User: Which surface does this antibody Fv cover on the MPN domain of UPF0758 protein HSM_0009 from Histophilus somni?

Target: QEFTSPDTVRMYLQTELENKDREIFMVLFLDNQHRLIKKEEMFLGTINQANVYPREIIKTALFCNAAALILAHNHPSGVSTPSMADRKMTENIKQLSELMEIRVLDHFIIGKGNYFSFAEQGWI

Starting binder: VH: QVQLQESGPGLVKPSQTLSLTCSFSGFSLSLSNDVFGWIRQPSGKGLEWLAHINDLDHKSYNPSLKSRLTISKDTSKNQVSLKITSVTAADTAVYFCAHRTTTGPYLEYWGQGTLVTVSS VL: DIQMTQSTSSLSASVGDRVTITCRASQSINGFLNWYQQKPGKAVKLLIYYSDELQSGVPSRFSGSGSGTDYTLTISSLQQEDFATYFCQQGLLVPWTFGQGTKLEIK

Predicted structure:
Amino acid sequence: QEFTSPDTVRMYLQTELENKDREIFMVLFLDNQHRLIKKEEMFLGTINQANVYPREIIKTALFCNAAALILAHNHPSGVSTPSMADRKMTENIKQLSELMEIRVLDHFIIGKGNYFSFAEQGWI
Amino acid sequence: QVQLQESGPGLVKPSQTLSLTCSFSGFSLSLSNDVFGWIRQPSGKGLEWLAHINDLDHKSYNPSLKSRLTISKDTSKNQVSLKITSVTAADTAVYFCAHRTTTGPYLEYWGQGTLVTVSS
Amino acid sequence: DIQMTQSTSSLSASVGDRVTITCRASQSINGFLNWYQQKPGKAVKLLIYYSDELQSGVPSRFSGSGSGTDYTLTISSLQQEDFATYFCQQGLLVPWTFGQGTKLEIK
């Protein structure tokens, strides 16, 4: 799957996450040309800084030679507004990834019929 | 210590394009993951956000001005620029550049601003 | 667009006073509210981000609080250098928007 536009990425992620009955944290691992290498549902249950492990994301990225990441998770409530925990988690992952020359391109929060993109809102 | 300095023309005639430049010291744009923005303040009025650009060249514009605004980044010159086309007296303001180093919706460090007057 | 309202445009106070400046958003902004200080001829200075986080180098007499739509900036004991204009700003959604400002003047 080739992700050549933000709308293509968003639509894919909405398809994968919109109707899930629990919170799922997904990572898209991308090459230097932003082509998908691997997608992985990495953490399940209430998503917060305590149960999202950047070390595991970095290990997977290095193993598959990812140059970039897209982060995503859903809110089963249907509301895509980020929490402060979502912001903190994203910053932590971004800082650690950058030390390894891996870029975090965006973080999508998927609600029901709606979404929030960190990049679109100038957060990243 | 990051420092920002705005540079602009001072005086611009109506209908012309206003060009502003923000120069940085204390870090390199080519190695920076920072988000940069432009904000303006007309005399005696509040602050108005204009645009921002991230390290991946993703750009966001104030919708009320979007058709007239272009933000860009030149890493070789260590500069971020803003252009405003078809200016009128309403574009007279102090223009600030600013940036942030972390994920989030705020601007940590601001320049001192540069006054641009639109007048015949 | 999310409208930010600072109902008080000007406030007079004396050195040593406790001062509270308020800011209201037209919809919930989930704590993504920042406070800035502006003095004439000076760069704008970030004071508080995320409603209540103190920016490095800002004196501890400044604090922020609030949630949902209602936010406050408090200066616990006003100093001479604190006479300035204060702006709130929401950053939840573009366009990022500012309140009209509250000018703090010597009584």

Advisor: It covers a helical face, the loop leading into it and the target's C-terminal tail. Every structure and binding change here is computed by a model, not measured. Binder residues carry H: or L: for the heavy or light chain, and target residues have no prefix. Numbering is sequential along each chain, not an antibody scheme.

CDR-H3 lies between Glu91 and Trp123, while the other heavy loops reach Glu98, Arg103 and Ile124. The light chain spans Thr81 to Arg87 and also meets Gln121 and Trp123. Each variant is compared with its parent, the best design so far.

User: What does H:N33R + H:R100N + L:L92N + L:V94R do?

Advisor: It comes out far behind in the prediction. H:Arg33 trades hydrogen bonds to Glu98 and Arg103 for a positive charge beside Arg103. H:Asn100 loses arginine's bonds to the tail backbone, and L:Asn92 only grazes a surface that leucine covered. These costs probably outweigh the salt bridge from L:Arg94 to Glu120.

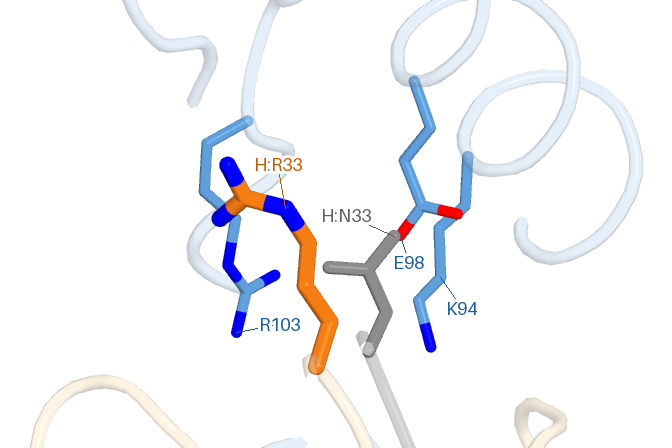
H:N33R is shown with the old side chain gray, the new one orange, and target Lys94, Glu98 and Arg103 blue. Dashes in these pictures mark polar contacts in a single prediction; only those that persist from model to model count as bonds in the text.

User: And H:T102L?

Advisor: The prediction is essentially unchanged. Leucine rests against Glu91 as threonine did, and the starting design remains the parent.

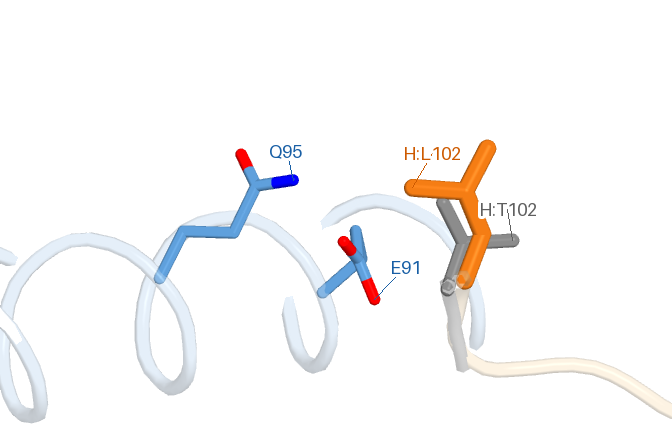
H:T102L appears with target Glu91 and Gln95.

User: What about H:T102L + H:P105L + L:L93R + L:V94L?

Advisor: This is a slight predicted gain and becomes the parent. H:Leu102 shifts from Glu91 to Ile124, a better match for a nonpolar side chain. The other changed positions keep their partners, and L:Leu92 adds a backbone hydrogen bond to Trp123. No single change can take the credit.

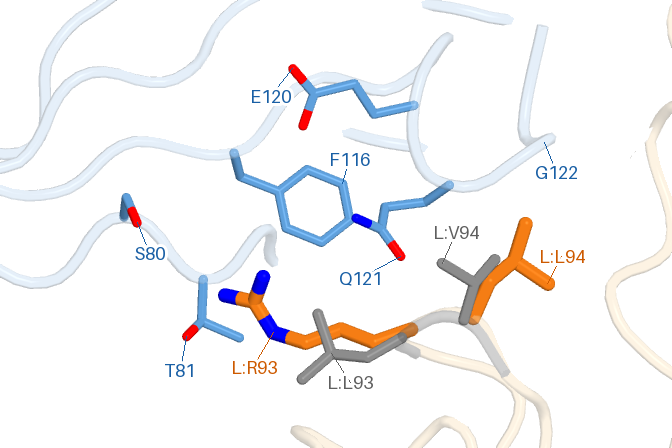
L:L93R + L:V94L appears with target Phe116 and Gln121.

User: How does H:T103Q fare?

Advisor: It ties with the parent and is not kept. Glutamine still lies against Glu91, and a backbone hydrogen bond to Arg87 brings no evident benefit.

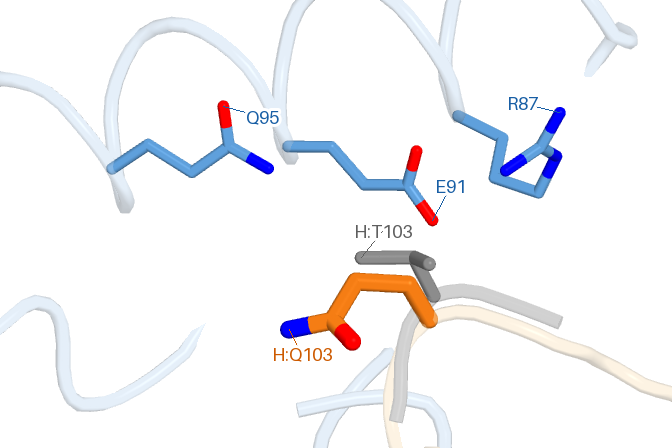
H:T103Q is drawn with target Arg87, Glu91 and Gln95.

User: And H:H58K + H:R100Y + H:T103L + L:F32Y?

Advisor: The set is expected to hurt. H:Lys58 and L:Tyr32 gain hydrogen bonds to target backbone, and H:Leu103 reaches Arg87 and Trp123. However, H:Tyr100 drops the bond to Gly122, while H:Leu102 and H:Leu105 lose their contacts with the tail. Loosening that part of CDR-H3 may outweigh the additions.

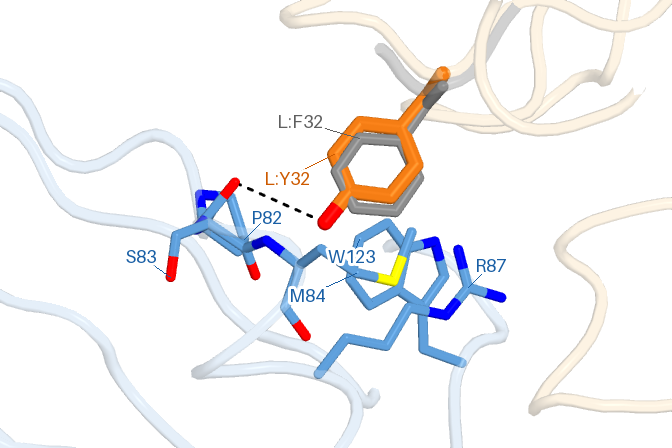
L:F32Y is shown with target Pro82, Ser83, Met84, Arg87 and Trp123.

User: What happens with H:R100Q + H:T103D + L:Y50I + L:L94N?

Advisor: There is a large predicted loss. H:Asp103 brings a negative charge close to Glu91, probably repelling it. L:Ile50 gives up tyrosine's contact with Arg87, and L:Asn94 keeps its backbone bond to Gln121 but not leucine's packing. H:Gln100 preserves the Gly122 bond.

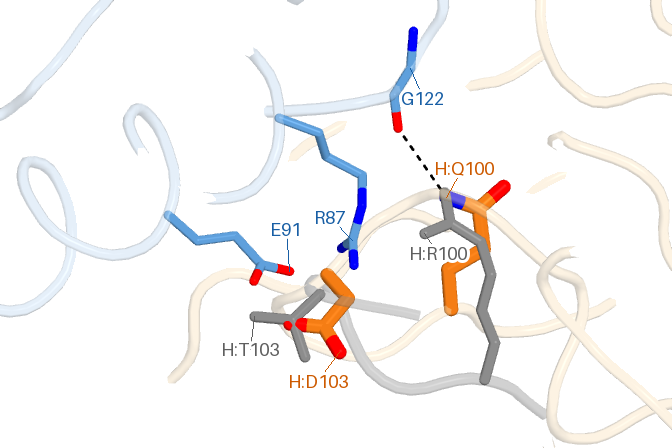
H:T103D + H:R100Q appears with target Arg87, Glu91 and Gly122.

User: And H:L29I + H:F36V + H:D55S + L:F32Y?

Advisor: It is far inferior by the score. None of these heavy positions holds a lasting target contact before or after. L:Tyr32 retains most of phenylalanine's packing and bonds to the Pro82 and Ser83 backbone, while L:Leu92 leaves Pro82. The contacts do not explain so large a drop.

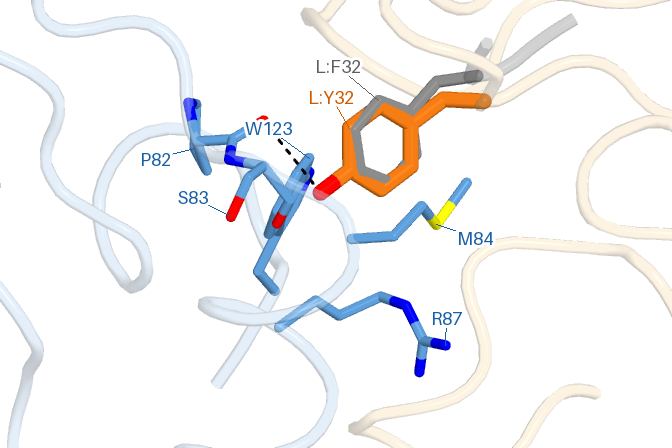
L:F32Y is drawn with target Pro82, Ser83, Met84, Arg87 and Trp123.

User: What about H:L102I + L:F32R + L:R93H + L:L94Y?

Advisor: It falls far behind in the prediction. Its placement is too uncertain to read new contacts. In the parent, L:Phe32 sits among Met84, Arg87 and Trp123, so arginine there may sacrifice ring packing and repel Arg87.

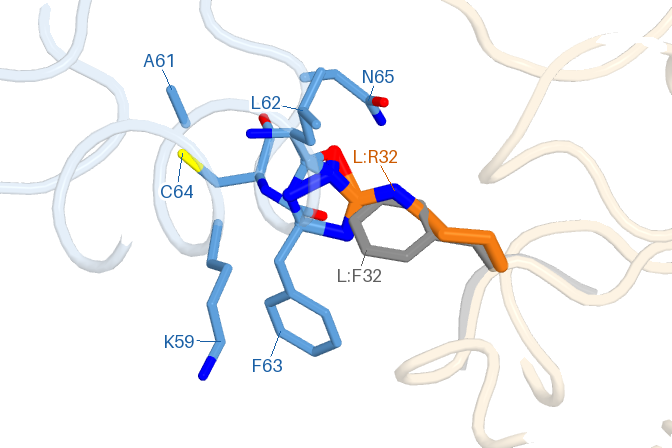
L:F32R is shown with target Leu62, Phe63 and Cys64, the old binder overlaid on the new pose.

User: What does H:T103L do alone?

Advisor: It comes out ahead in the prediction and is carried forward. Threonine met only Glu91, whereas leucine also reaches Thr90, Phe118, Trp123 and Ile124, and its backbone hydrogen-bonds to Arg87 and Trp123. It appears to fill a largely hydrophobic pocket between helix and tail. The same change was in an earlier losing set, so companions can mask a useful substitution.

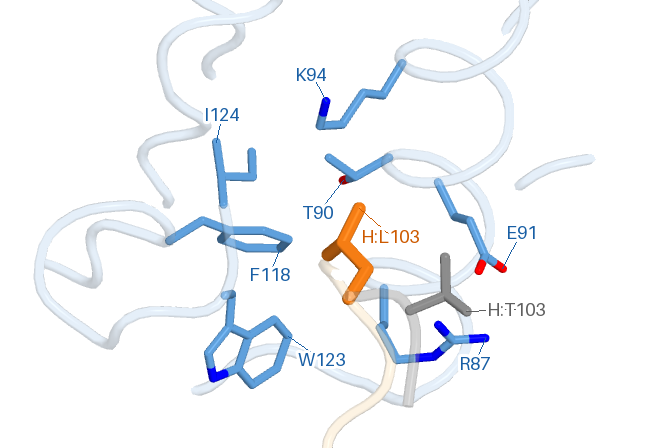
H:T103L appears with target Thr90, Glu91, Phe118, Trp123 and Ile124.

User: And H:N54Q + H:S60G + L:F32Y + L:R93E?

Advisor: The predicted loss is large, and no reliable binding geometry emerges. The set alters the ring beside Met84 and reverses the charge beside Phe116 and Gln121, but the cause remains unresolved.

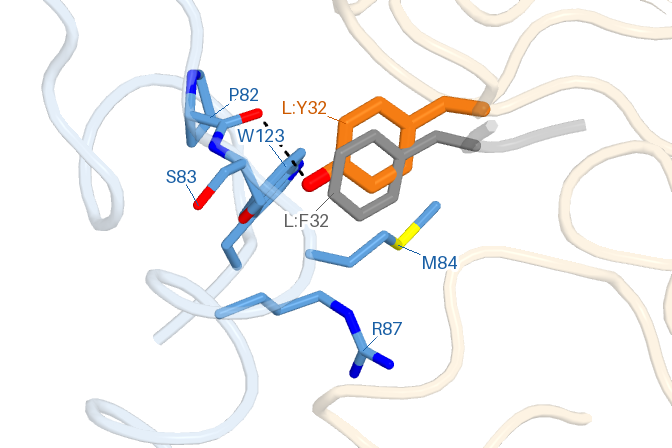
L:F32Y appears with target Pro82, Ser83, Met84, Arg87 and Trp123.

User: How about H:H58K + H:S60G + H:R100Y + H:E108D?

Advisor: It comes out level, so the parent stays. H:Tyr100 bonds to the Gly122 backbone as arginine did, suggesting that arginine is replaceable here. H:Lys58 only brushes the target, and the other two positions remain out of contact.

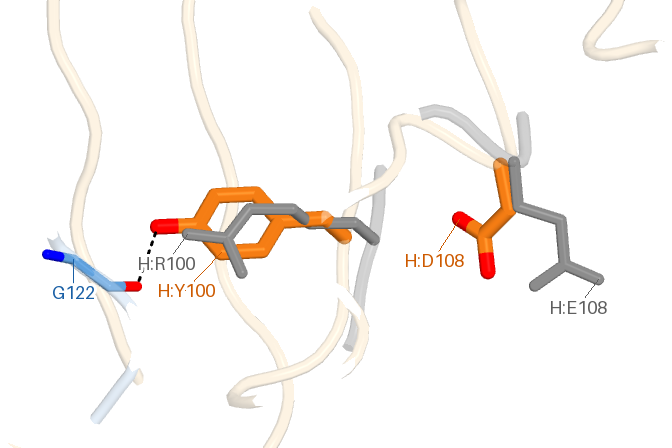
H:R100Y + H:E108D is drawn with target Gly122.

User: And H:L103K + L:N30M + L:F32L + L:R93N?

Advisor: This is expected to hurt badly. The modelled pose is unreliable, so only the parent offers clues. Lysine would bring charge into the pocket that H:Leu103 fills, methionine could forfeit the bond from L:Asn30 to Pro82, and L:Leu32 lacks the aromatic ring.

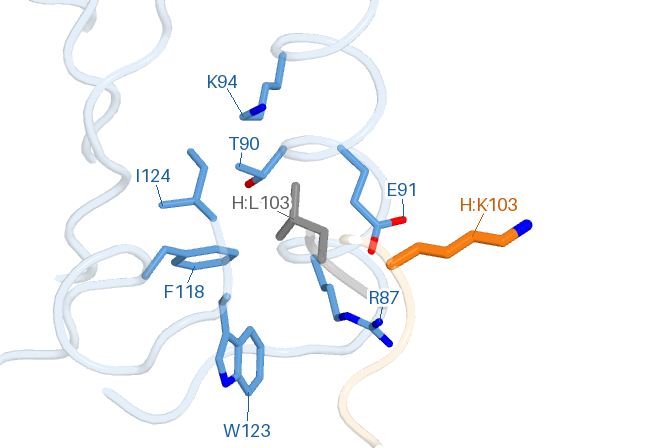
H:L103K is shown with target Thr90, Glu91, Phe118, Trp123 and Ile124.

User: What about H:S32R + H:F36V + H:H58K + H:G104K?

Advisor: It is slightly superior by the score and becomes the parent. None of these positions had a stable contact in the previous parent. Now H:Lys58 hydrogen-bonds to the Ala119 and Ile124 backbone, and H:Lys104 forms a salt bridge with Glu91, perhaps partly offset by nearby Arg87. H:Arg32 and H:Val36 stay off the target, so the lysines are plausible contributors, though neither is isolated.

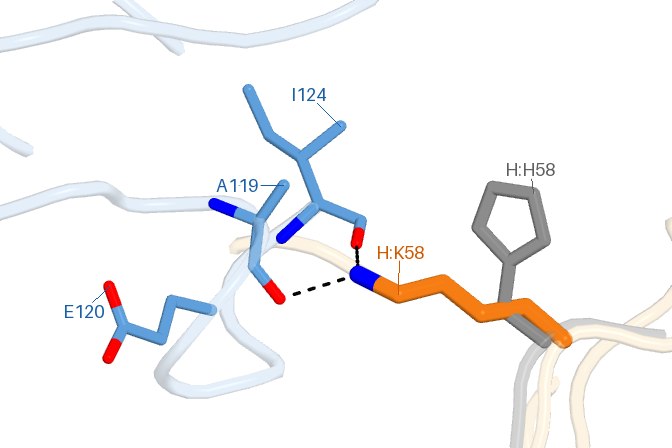
H:H58K appears with target Ala119, Glu120 and Ile124.

User: And H:N33G + H:N54T + L:Q55H + L:G91S?

Advisor: The predicted effect is neutral, and the set is not kept. H:Gly33 loses the hydrogen bond to Glu98 while the L:Ser91 backbone gains one to Trp123, possibly an even trade. The other two positions make no lasting contact.

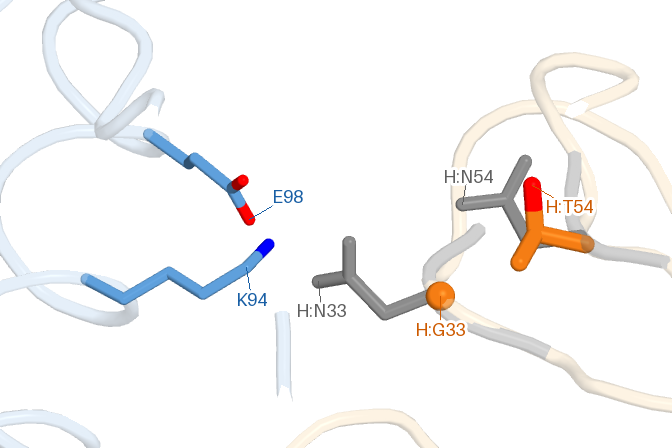
H:N33G + H:N54T is drawn with target Lys94 and Glu98.

User: What does L:G31F do?

Advisor: It makes no appreciable predicted difference, leaving the parent in place. Like glycine, phenylalanine merely skims Met84, so the added bulk finds little to cover.

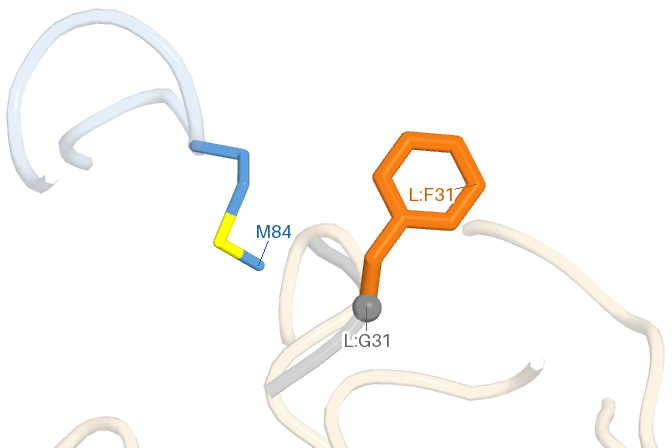
L:G31F is shown with target Met84.

User: How about H:L102E + H:K104R + H:L105D + L:G31V?

Advisor: It comes out behind in the prediction. H:Glu102 gains a salt bridge to Lys94, H:Arg104 keeps the one to Glu91, and L:Val31 meets Met84. But H:Asp105 gives up most of leucine's packing against Arg87 and Trp123, and L:Phe32 also loses Arg87. The extra charge pair apparently cannot replace that packing.

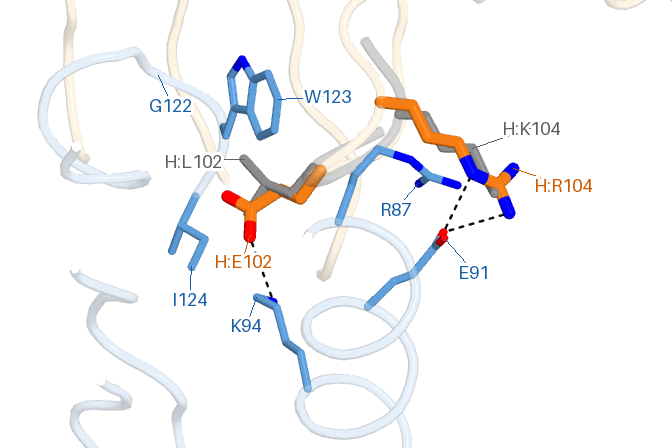
H:L102E + H:K104R appears with target Arg87, Glu91, Lys94 and Ile124.

User: And H:K58I + H:L102Q + L:G31F + L:F32V?

Advisor: That is a predicted loss. H:Ile58 cannot make lysine's hydrogen bonds, and L:Val32 retains only a faint touch on Met84 from the ring's broad contact. Both probably matter more than the bond H:Gln102 adds to Lys94. L:Phe31 again hardly engages.

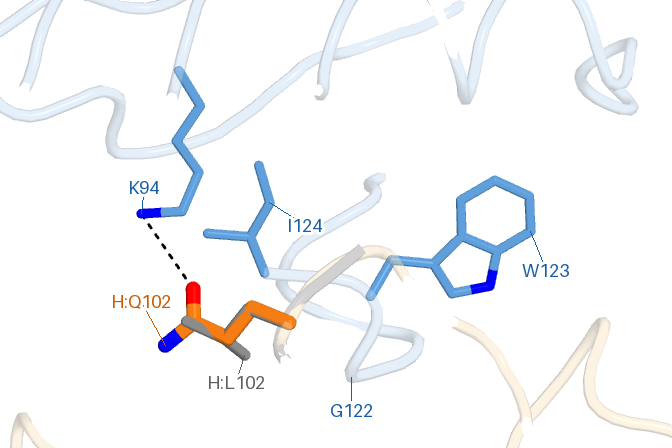
H:L102Q is drawn with target Lys94, Trp123 and Ile124.

User: What about H:L31T?

Advisor: It is on a par with the parent and is not adopted. Neither side chain engages the target steadily. Nearby, H:Arg32 settles against Glu98 as H:Asn33 loses its bond there.

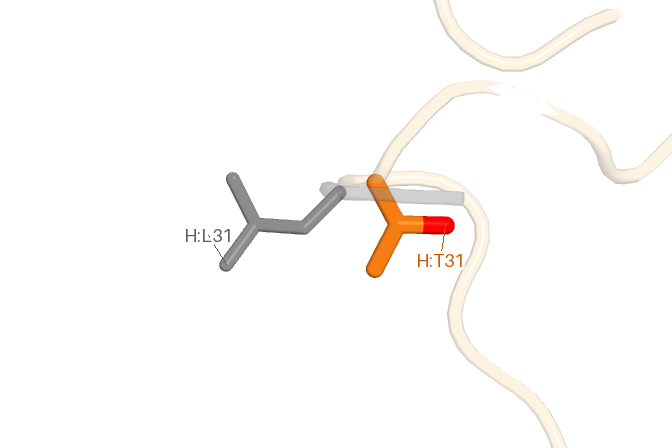
H:L31T is shown with no target residue near enough to draw.

User: Which design is best overall?

Advisor: It carries H:S32R + H:F36V + H:H58K + H:T102L + H:T103L + H:G104K + H:P105L + L:L93R + L:V94L. It comes out far ahead of the start in the prediction, with a confidently modelled interface.

Final binder: VH: QVQLQESGPGLVKPSQTLSLTCSFSGFSLSLRNDVVGWIRQPSGKGLEWLAHINDLDKKSYNPSLKSRLTISKDTSKNQVSLKITSVTAADTAVYFCAHRTLLKLYLEYWGQGTLVTVSS VL: DIQMTQSTSSLSASVGDRVTITCRASQSINGFLNWYQQKPGKAVKLLIYYSDELQSGVPSRFSGSGSGTDYTLTISSLQQEDFATYFCQQGLRLPWTFGQGTKLEIK

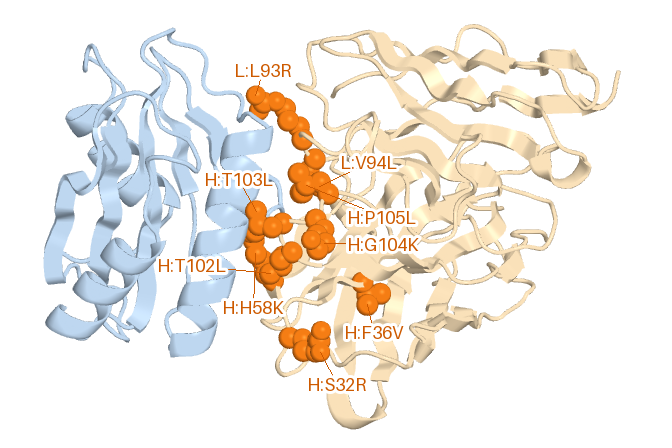
The whole final complex shows the target in pale blue, the binder in pale orange and side chains that differ from the start as orange spheres.

User: What does this target want from a binder?

Advisor: The predictions favor nonpolar packing around Trp123. The clearest evidence is for H:Leu103, which improves on threonine by itself where glutamine does not. H:Leu102, H:Leu105 and L:Leu92 extend that patch, and the rings of L:Phe32 and L:Tyr50 cover Met84 and Arg87. Every variant replacing L:Phe32 falls behind, even with tyrosine, though always alongside other changes.

Around this core, the predictions favor hydrogen-bond donors facing the tail backbone, as H:Lys58 and H:Arg100 do, and a positive side chain such as H:Lys104 near Glu91. L:Arg93 and L:Leu94 supply side chains large enough to lie against Gln121. These preferences come from combined changes and are less certain.

The losing sets argue against charge in place of H:Leu103, small polar replacements for H:Leu105 or L:Leu92, and a positive charge beside Arg103. Extra bulk at the rim or an added hydrogen bond is not reliably expected to help, especially when core packing is lost.